# Side-chain swaps in a nanobody against bacterial GrpE

The target was GrpE, the bacterial nucleotide exchange factor for the chaperone DnaK. The site was a largely helical surface that mixed hydrophobic and charged side chains, with strands and loops alongside. All structures and effects described here were predicted by computation, and real binding may differ.

Target sequence: MSTFDPQRRQQLLETLAQWVDDLAEAEPSPPGAATDEDTAQAPAPDLFTLLSQLTALTRETQLQGRATNRLHTELTGKMDTMNGQIESLGGQVGGLESVVRKVSDVRREARLEVISEILDVRDRFVRGLEEAQRRLAAIPRWSVRFAQRPVLEALVQGNALACERLDDVLRRFEVREIACLGKPFNPTLMQASEVAQTTEAAPGTVLAVFRAGYTTGDRVLRFADVKVATS

Starting nanobody: QVQLVESGGGLVQPGGSLRLSCAASGRLFNYLPMNWVRQPPGKGLEWVSGIDHNEGTPTYADSVEGRFTIIRDNDKKMVYLQMTSLKTEDTAVYYCARTLSPGSPPDYEGQGTQVTVSS

Computed backbone of the complex, before any changes:
């Protein structure tokens, strides 16, 4: 859109014309109108000299503008390259973080698998202990000559020792059994797989433990499976 | 290797209460039954109470059932006998004893603690 007022444009042209007329009235000394002092004197500014110097200044300003634009283009290009390199480096850092997390997950899963196998072995020794104790309890107290008593006593002691040694190993992994029997049911640590009506315990009391639960530190490795009293 | 140390005995009036404690040291506490036995003056040893390792079902002699309570703490390796409504016939030296199974003879016994019930 043109915002130039035609009247204002005319005023500018008239002002420029007046300036040109003023410059023409200041005519340069003609060649050959020499005086003795005029030939040794530096030339006064005349119209040709002023136009020549103005042209040179304009050209120098244009050259500086082009150099500035070229520098700006080069800097912008280098900044775009640097931004691309920063984005690539950010992607590489993200990739490394993913690998580190995967390694940590694999190590944690392997540790939990070893702990699970130790718990399975411990459960077998506990069952063996309970069976040996049950058989030993079936022998009358007066039957000190029963030939199998020393064998059953050795089995009880051997299985009890194995259980304690496995408990020592589990303690080194910070594994602890969840205390359940006779306590209030706690759904953050336990699963109620059965319920029973009874008058012998308050509602919500754990009556039996079908499978032991375990924690490591503040995390649950395995929920205990329990039987809970109901009203 | 295994030591059992009783404490908490003393003189008490009939109808009174006492709690006996047994501290176990050494291995094989958590998986074996624990018992209280007593020896009244001039008499032989009498079984009082027992508790299995994982069942949590205590057993008692008929003479103390309803008056005594046995408690086991595997973390502290302690066994307790809470005695209430004490009678003069409860006067005895009380021993803590470990067995390999319920009803078996003890393989370890403590030195005992004296309980005297008299007015």
């Amino acid at each position: 859109m043109s915002t130039f007022d035609p009247q204002r444009r005319q005023q500018l042209l008239e002002t420029l014309a007046q300036w040109v007329d003023d410059l023409a009235e200041a005519e340069p000394s003609p060649p050959g109108a020499a005086t003795d002092e005029d030939t040794a004197q530096a030339p006064a500014p005349d119209l040709f000299t002023l136009l020549s110097q103005l042209t040179a200044l304009t050209r120098e300003t244009q050259l500086q503008g082009r150099a500035t634009n070229r520098l700006h283009t080069e800097l912008t290009g280098k900044m775009d390259t640097m931004n691309g390199q920063i984005e690539s480096l950010g992607g590489q850092v993200g990739g490394l973080e993913s690998v580190v997390r995967k390694v940590s997950d694999v190590r944690r899963e392997a540790r939990l698998e070893v702990i699970s196998e130790i718990l399975d072995v411990r459960d077998r020794f506990v069952r063996g202990l309970e069976e040996a104790q049950r058989r030993l309890a079936a022998i009358p107290r007066w039957s000190v000559r029963f030939a199998q008593r020393p064998v059953l006593e050795a089995l009880v002691q051997g299985n009890a020792l194995a259980c304690e040694r496995l408990d020592d190993v589990l303690r080194r992994f910070e594994v602890r059994e969840i205390a359940c029997l006779g306590k209030p049911f706690n759904p953050t640590l336990m699963q109620a797989s059965e319920v029973a009506q009874t008058t012998e315990a308050a509602p919500g009391t754990v009556l039996a433990v079908f499978r032991a639960g375990y924690t490591t530190g503040d995390r649950v490795l395995r929920f205990a499976d329990v039987k809970v009293a109901t009203s | 290797q295994v030591q059992l140390v009783e404490s908490g005995g003393g003189l008490v009036q009939p109808g009174g209460s006492l709690r006996l404690s047994c501290a176990a040291s050494g291995r094989l506490f958590n998986y074996l039954p624990m018992n209280w036995v007593r020896q009244p003056p001039g008499k032989g040893l009498e079984w009082v109470s027992g508790i299995d390792h994982n069942e949590g079902t205590p057993t008692y002699a008929d003479s103390v059932e309803g008056r005594f309570t046995i408690i086991r703490d595997n973390d502290k390796k302690m066994v307790y006998l809470q005695m209430t409504s004490l009678k003069t016939e409860d006067t005895a030296v009380y021993y803590c004893a470990r067995t390999l199974s319920p009803g078996s003879p003890p393989d370890y016994e403590g030195q005992g603690t004296q309980v005297t019930v008299s007015s």

Residues are numbered sequentially along each chain, without an antibody numbering scheme. Each design was made from, and compared with, the best one so far, called the reference. The starting nanobody was the first reference.

## Design 1: S101I

Binder S101, in CDR3, rested against target Q133 and L136. Carrying S101I, the nanobody was predicted to bind about as well as the reference, so serine stayed. Isoleucine kept both contacts and also reached target A137, with no evident benefit.

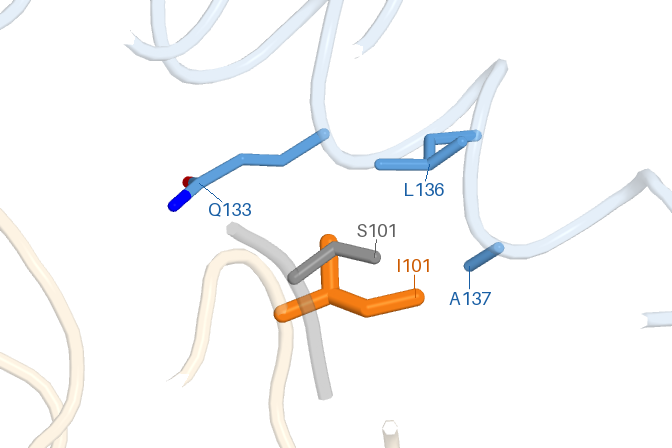
S101I, with the old side chain in gray, the new one in orange, and target Q133, L136 and A137 in blue. The close-ups each come from a single predicted structure, whose polar contacts are dashed; the text follows the consensus of the predictions, so the two can differ.

## Design 2: Y31H

Binder Y31, in CDR1, hydrogen-bonded to target R122 and D167, lay against L129, A160, C163, E164 and D167, and made a backbone hydrogen bond to Q133. Y31H amounted to a predicted downgrade to binding and was dropped. The variant could not be placed reliably on the target. The shorter histidine probably could not both cover that surface and reach the polar partners.

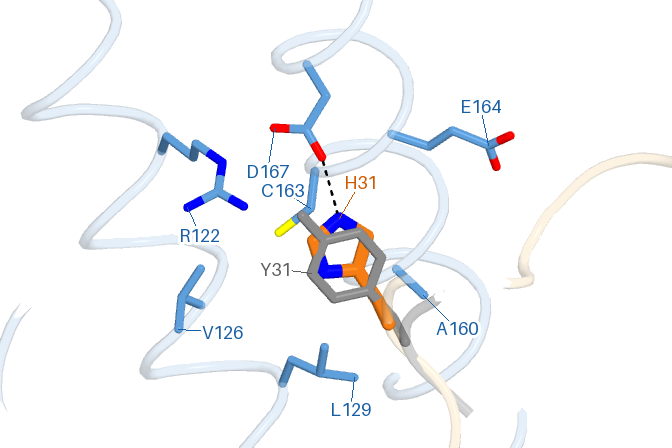
Y31H among target R122, L129, A160, C163, E164 and D167.

## Design 3: S101H

This swap put an imidazole ring where binder S101 met target Q133 and L136. Once S101H was made, the modelled interaction was severely undermined, and the reference stood. No dependable binding geometry emerged. Histidine may have brought polar ring atoms against a partly hydrophobic patch without finding partners for them.

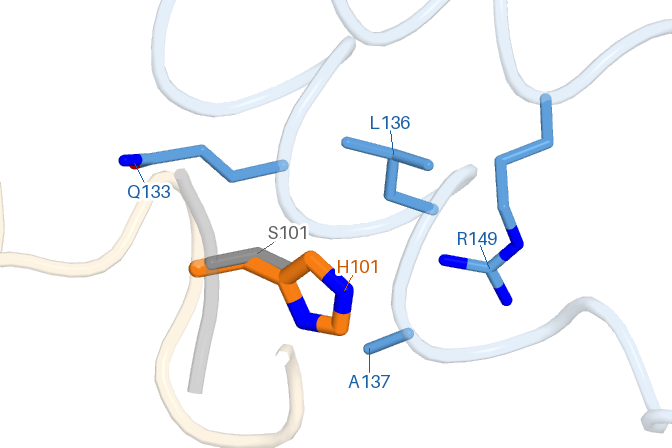
S101H beside target Q133, L136, A137 and R149.

## Design 4: N30V

Binder N30, in CDR1, only grazed target E164. With N30V, expected binding was about level with the reference, and the swap was not kept. Valine brushed E164 just as lightly, suggesting that the asparagine amide had contributed little.

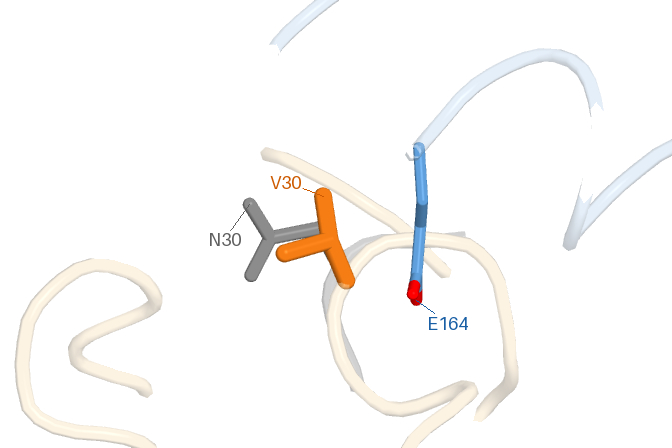
N30V near target E164.

## Design 5: Y31M

Flexible methionine replaced binder Y31, whose ring lay against the target helices and whose hydroxyl reached R122 and D167. The prediction was a large downgrade to binding, so tyrosine stayed. The complex had no trustworthy arrangement, plausibly because methionine offered neither a flat packing face nor a good hydrogen-bonding tip.

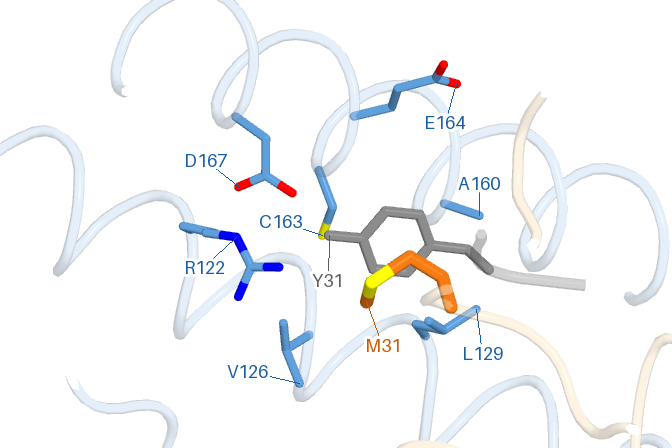
Y31M with target R122, L129, C163 and D167 around it.

## Design 6: S101W

The largest side chain took the place of binder S101, next to target Q133 and L136. Once S101W was made, the computed interaction was roughly preserved, and the reference did not change. Tryptophan added target A137, R149 and E153 to those contacts, while binder Y31 picked up target V126. There was apparently room for bulk, though the cost of fitting it may have offset the extra packing.

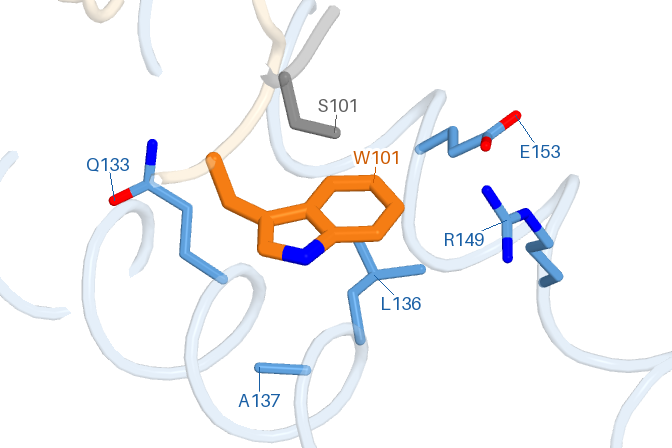
S101W alongside target Q133, L136, A137, R149 and E153.

## Design 7: Y31F

This swap kept the ring of binder Y31 and removed only the hydroxyl that bonded to target R122 and D167. Carrying Y31F, the nanobody was predicted to be a far weaker binder and was set aside. Its position on the target became uncertain. A ring alone was evidently insufficient, which pointed to the hydrogen bonds and might explain why polar histidine had lost less than methionine or phenylalanine.

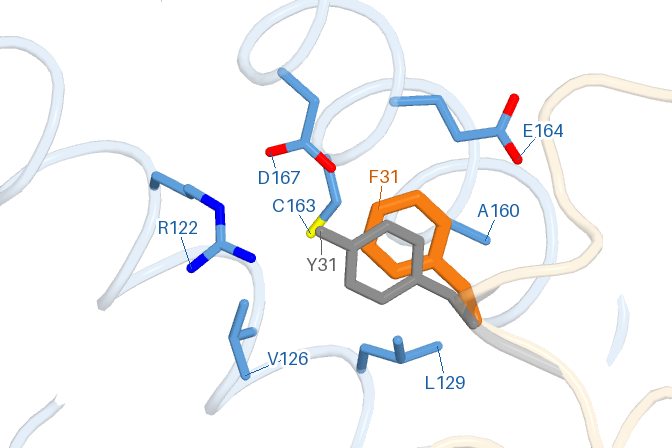
Y31F laid onto the reference pose, near target R122, L129, C163 and D167.

## Design 8: F29Q

Binder F29, in CDR1, engaged target E164 through a backbone hydrogen bond. F29Q was a downgrade to modelled binding, and phenylalanine was retained. Glutamine made the same bond, so the contacts did not explain the loss. One possibility is that the aromatic side chain supported the loop's shape from within the nanobody.

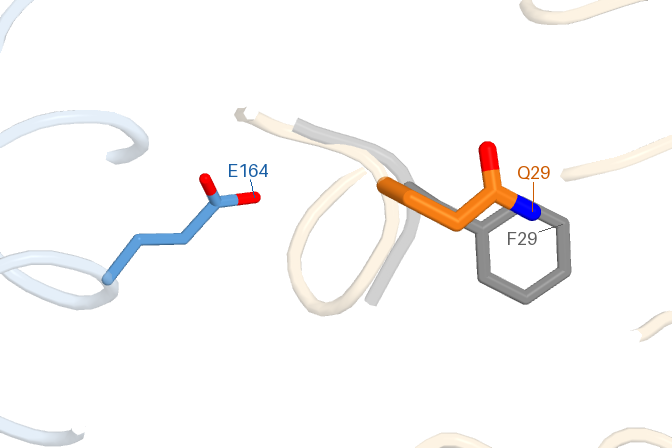
F29Q next to target E164.

## Design 9: S101A

Alanine removed the hydroxyl from binder S101, where it touched target Q133 and L136. Once S101A was made, the predicted interaction was strengthened, and this design became the reference. A101 sat against Q133, L136 and A137. Isoleucine and tryptophan had also reached A137, so that contact alone could not account for the gain. A methyl group probably suited the patch by fitting easily without burying a polar group.

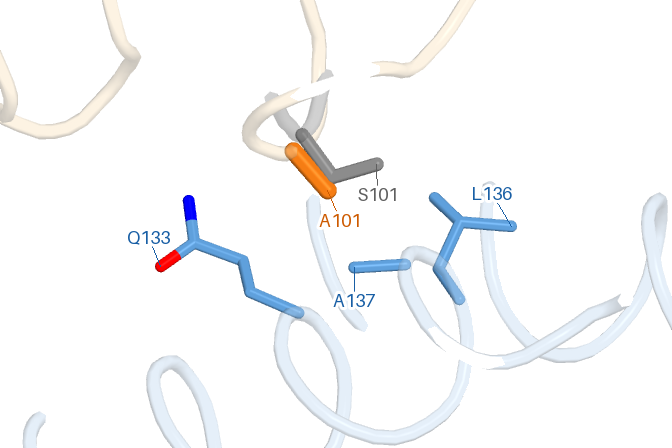
S101A facing target Q133, L136 and A137.

## Design 10: P33S and P102D

Two binder prolines changed together: P33 in CDR1, which lightly touched target Q133, and P102 in CDR3, which skimmed A137. Carrying both swaps, the nanobody was expected to bind far more weakly than the reference, and neither was kept. No reliable placement was found. Losing the prolines may have loosened the loops, or aspartate may have been unwelcome near hydrophobic target residues, but the two swaps could not be judged separately.

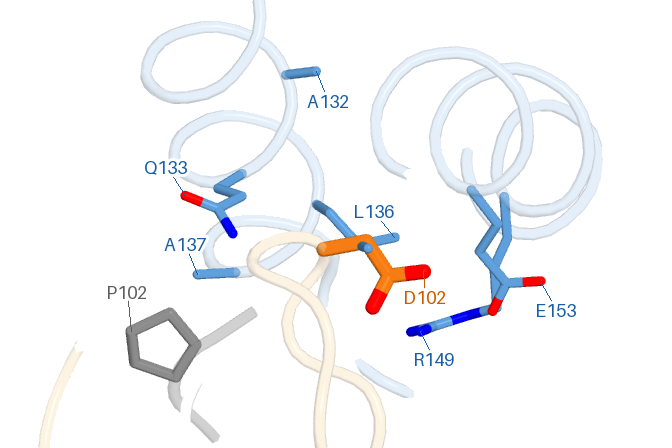
P102D laid onto the reference pose, near target A132, Q133, L136 and A137.

## Design 11: F29K

Lysine brought a positive charge to binder position 29, whose backbone bonded to acidic target E164. F29K came out as a large downgrade to predicted binding and was discarded. The model settled on no convincing complex, despite the opposite charge nearby. As with glutamine, losing hydrophobic support for CDR1 was a plausible cause.

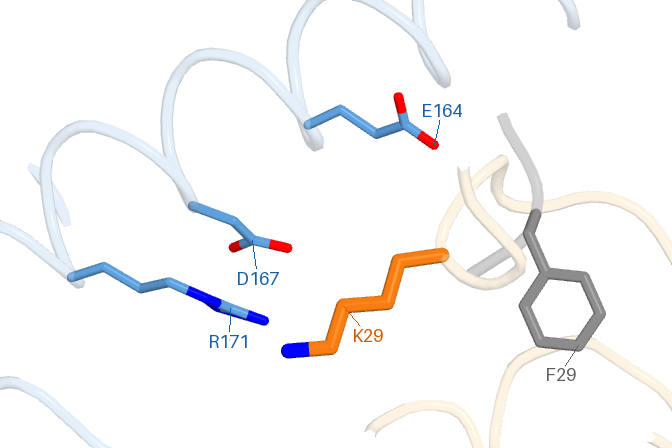
F29K superimposed on the reference pose, with target E164, D167 and R171.

## Design 12: N30Y

An aromatic ring replaced binder N30, which had only marginal contact with target E164. After N30Y, the modelled interaction stayed much as in the reference, so asparagine remained. Tyrosine grazed E164 and D167 without settling against either. Taken with valine, this suggested a tolerant position at the rim of the interface.

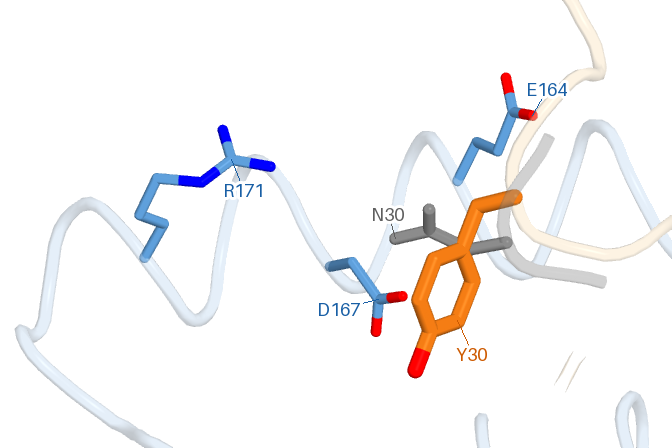
N30Y near target E164, D167 and R171.

## Design 13: H53W and P58K

Binder H53, in CDR2, made glancing contact with target L129, E130 and Q133, while P58, at the end of that loop, had no lasting partner. Carrying H53W and P58K, the nanobody was predicted to be a stronger binder and became the reference, with S101A retained.

W53 lay against target V126 and L129 and hydrogen-bonded to Q133, whereas K58 made no consistent contact in this design. An indole offers both a broad hydrophobic face and a hydrogen-bond donor, which could explain the gain, but neither swap was tested alone.

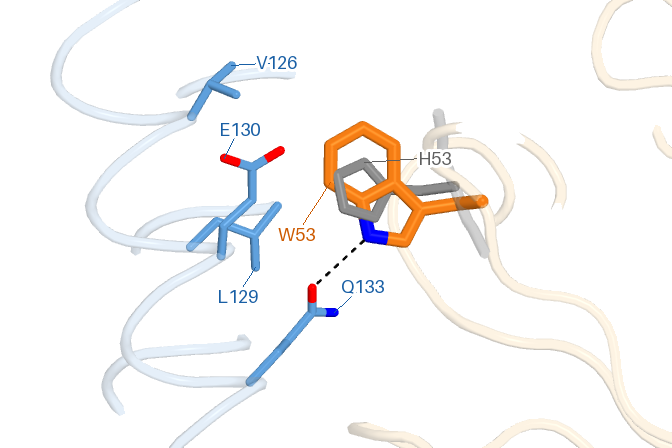
H53W beside target V126, L129, E130 and Q133.

## Design 14: A101L and S104Q

In CDR3, binder A101 nestled against target Q133, L136 and A137, and binder S104 just reached L136 and R149. Together, A101L and S104Q were a large downgrade to computed binding, and the reference held. The variant could not be positioned with confidence. Two longer side chains may have crowded the area around L136, but since position 101 had tolerated isoleucine and tryptophan, leucine's size alone was a poor explanation.

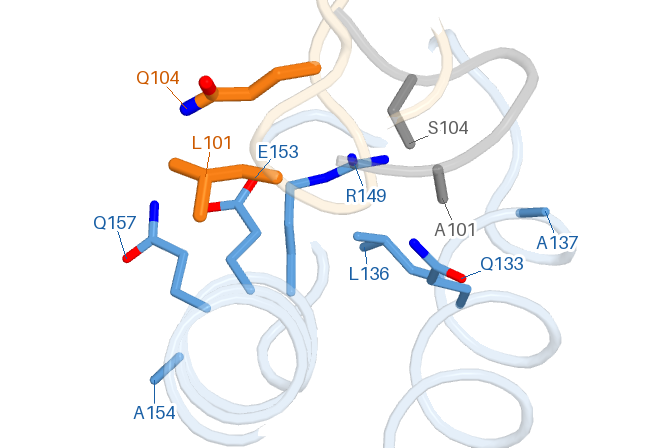
A101L and S104Q laid onto the reference pose, with target Q133, L136, A137, R149 and E153.

## Design 15: E55G

Binder E55, in CDR2, lightly touched target L181, A208 and V209. Once E55G was made, the predicted interaction was strengthened, and the swap joined the reference.

Glycine itself only brushed L181, L207 and A208, and the larger changes involved its neighbours. Binder N54 gave up a hydrogen bond to target E130 and bonded to the backbone of V209 through both its own backbone and its side chain. Binder W53 gained packing against E130. Glycine's flexibility, or the removal of a bulky charged group, probably let the loop settle against the target strand.

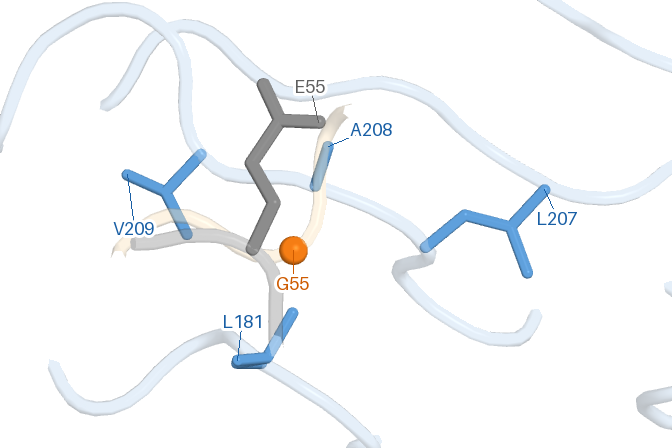
E55G near target L181, L207, A208 and V209.

## Design 16: N54F

Phenylalanine replaced binder N54, which was hydrogen-bonded to the backbone of target V209. Carrying N54F, the nanobody was expected to bind more weakly than the reference, so asparagine stayed. F54 lost those bonds and merely skimmed target E130, L181 and V209. Farther away, target E200 lost a salt bridge with binder K58 and a hydrogen bond with binder Y60, both present in the reference. The small amide had probably helped to align this whole stretch of the nanobody.

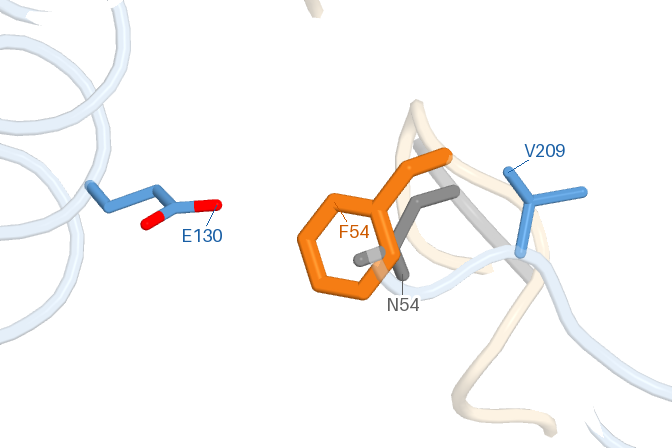
N54F with target E130 and V209.

## The resulting nanobody

Design 15 was the best overall. It carried H53W, E55G, P58K and S101A, had a confidently modelled interface, and was predicted to bind far better than the start.

Final sequence: QVQLVESGGGLVQPGGSLRLSCAASGRLFNYLPMNWVRQPPGKGLEWVSGIDWNGGTKTYADSVEGRFTIIRDNDKKMVYLQMTSLKTEDTAVYYCARTLAPGSPPDYEGQGTQVTVSS

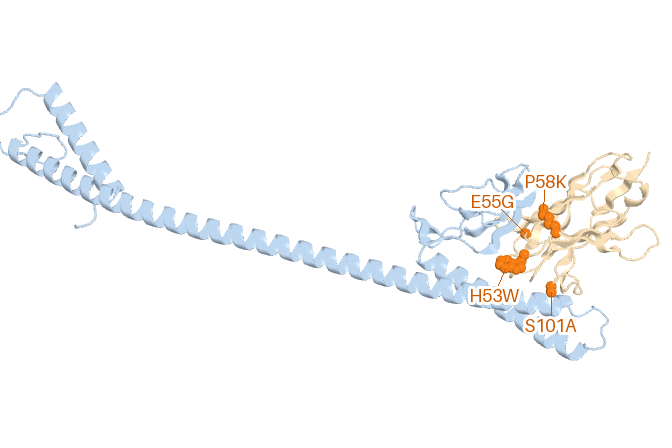
The whole final complex, with GrpE in pale blue, the nanobody in pale orange, and side chains that differ from the start as orange spheres.

## What this GrpE site wants from a binder

In CDR1, the predictions favored tyrosine at binder position 31, with its ring against the target helices and its hydroxyl bonded to R122 and D167. Phenylalanine was preferred at position 29, probably for loop support. In the final model, binder L28 covered target A160, L161 and E164, and binder R27 formed salt bridges with E164 and D168, although neither was varied.

Around CDR2, the favored combination was tryptophan at 53 against target V126 and L129, asparagine at 54 bonded to the V209 backbone, and glycine at 55. Binder K58 and Y60 held target E200, though the contributions of K58 and W53 were never separated.

In CDR3, alanine did best at 101, beside the unvaried L100, which rested on target E153, V156 and Q157. Isoleucine or tryptophan at 101 added contacts but no predicted affinity over serine, and neither swap at position 30 helped.

The predictions argued against replacing binder Y31, even with phenylalanine, and against polar or charged residues at 29, histidine at 101 and phenylalanine at 54. They also disfavored P33S with P102D, and A101L with S104Q. Overall, they favored well-placed hydrogen bonds and a close fit over simply touching more of the target.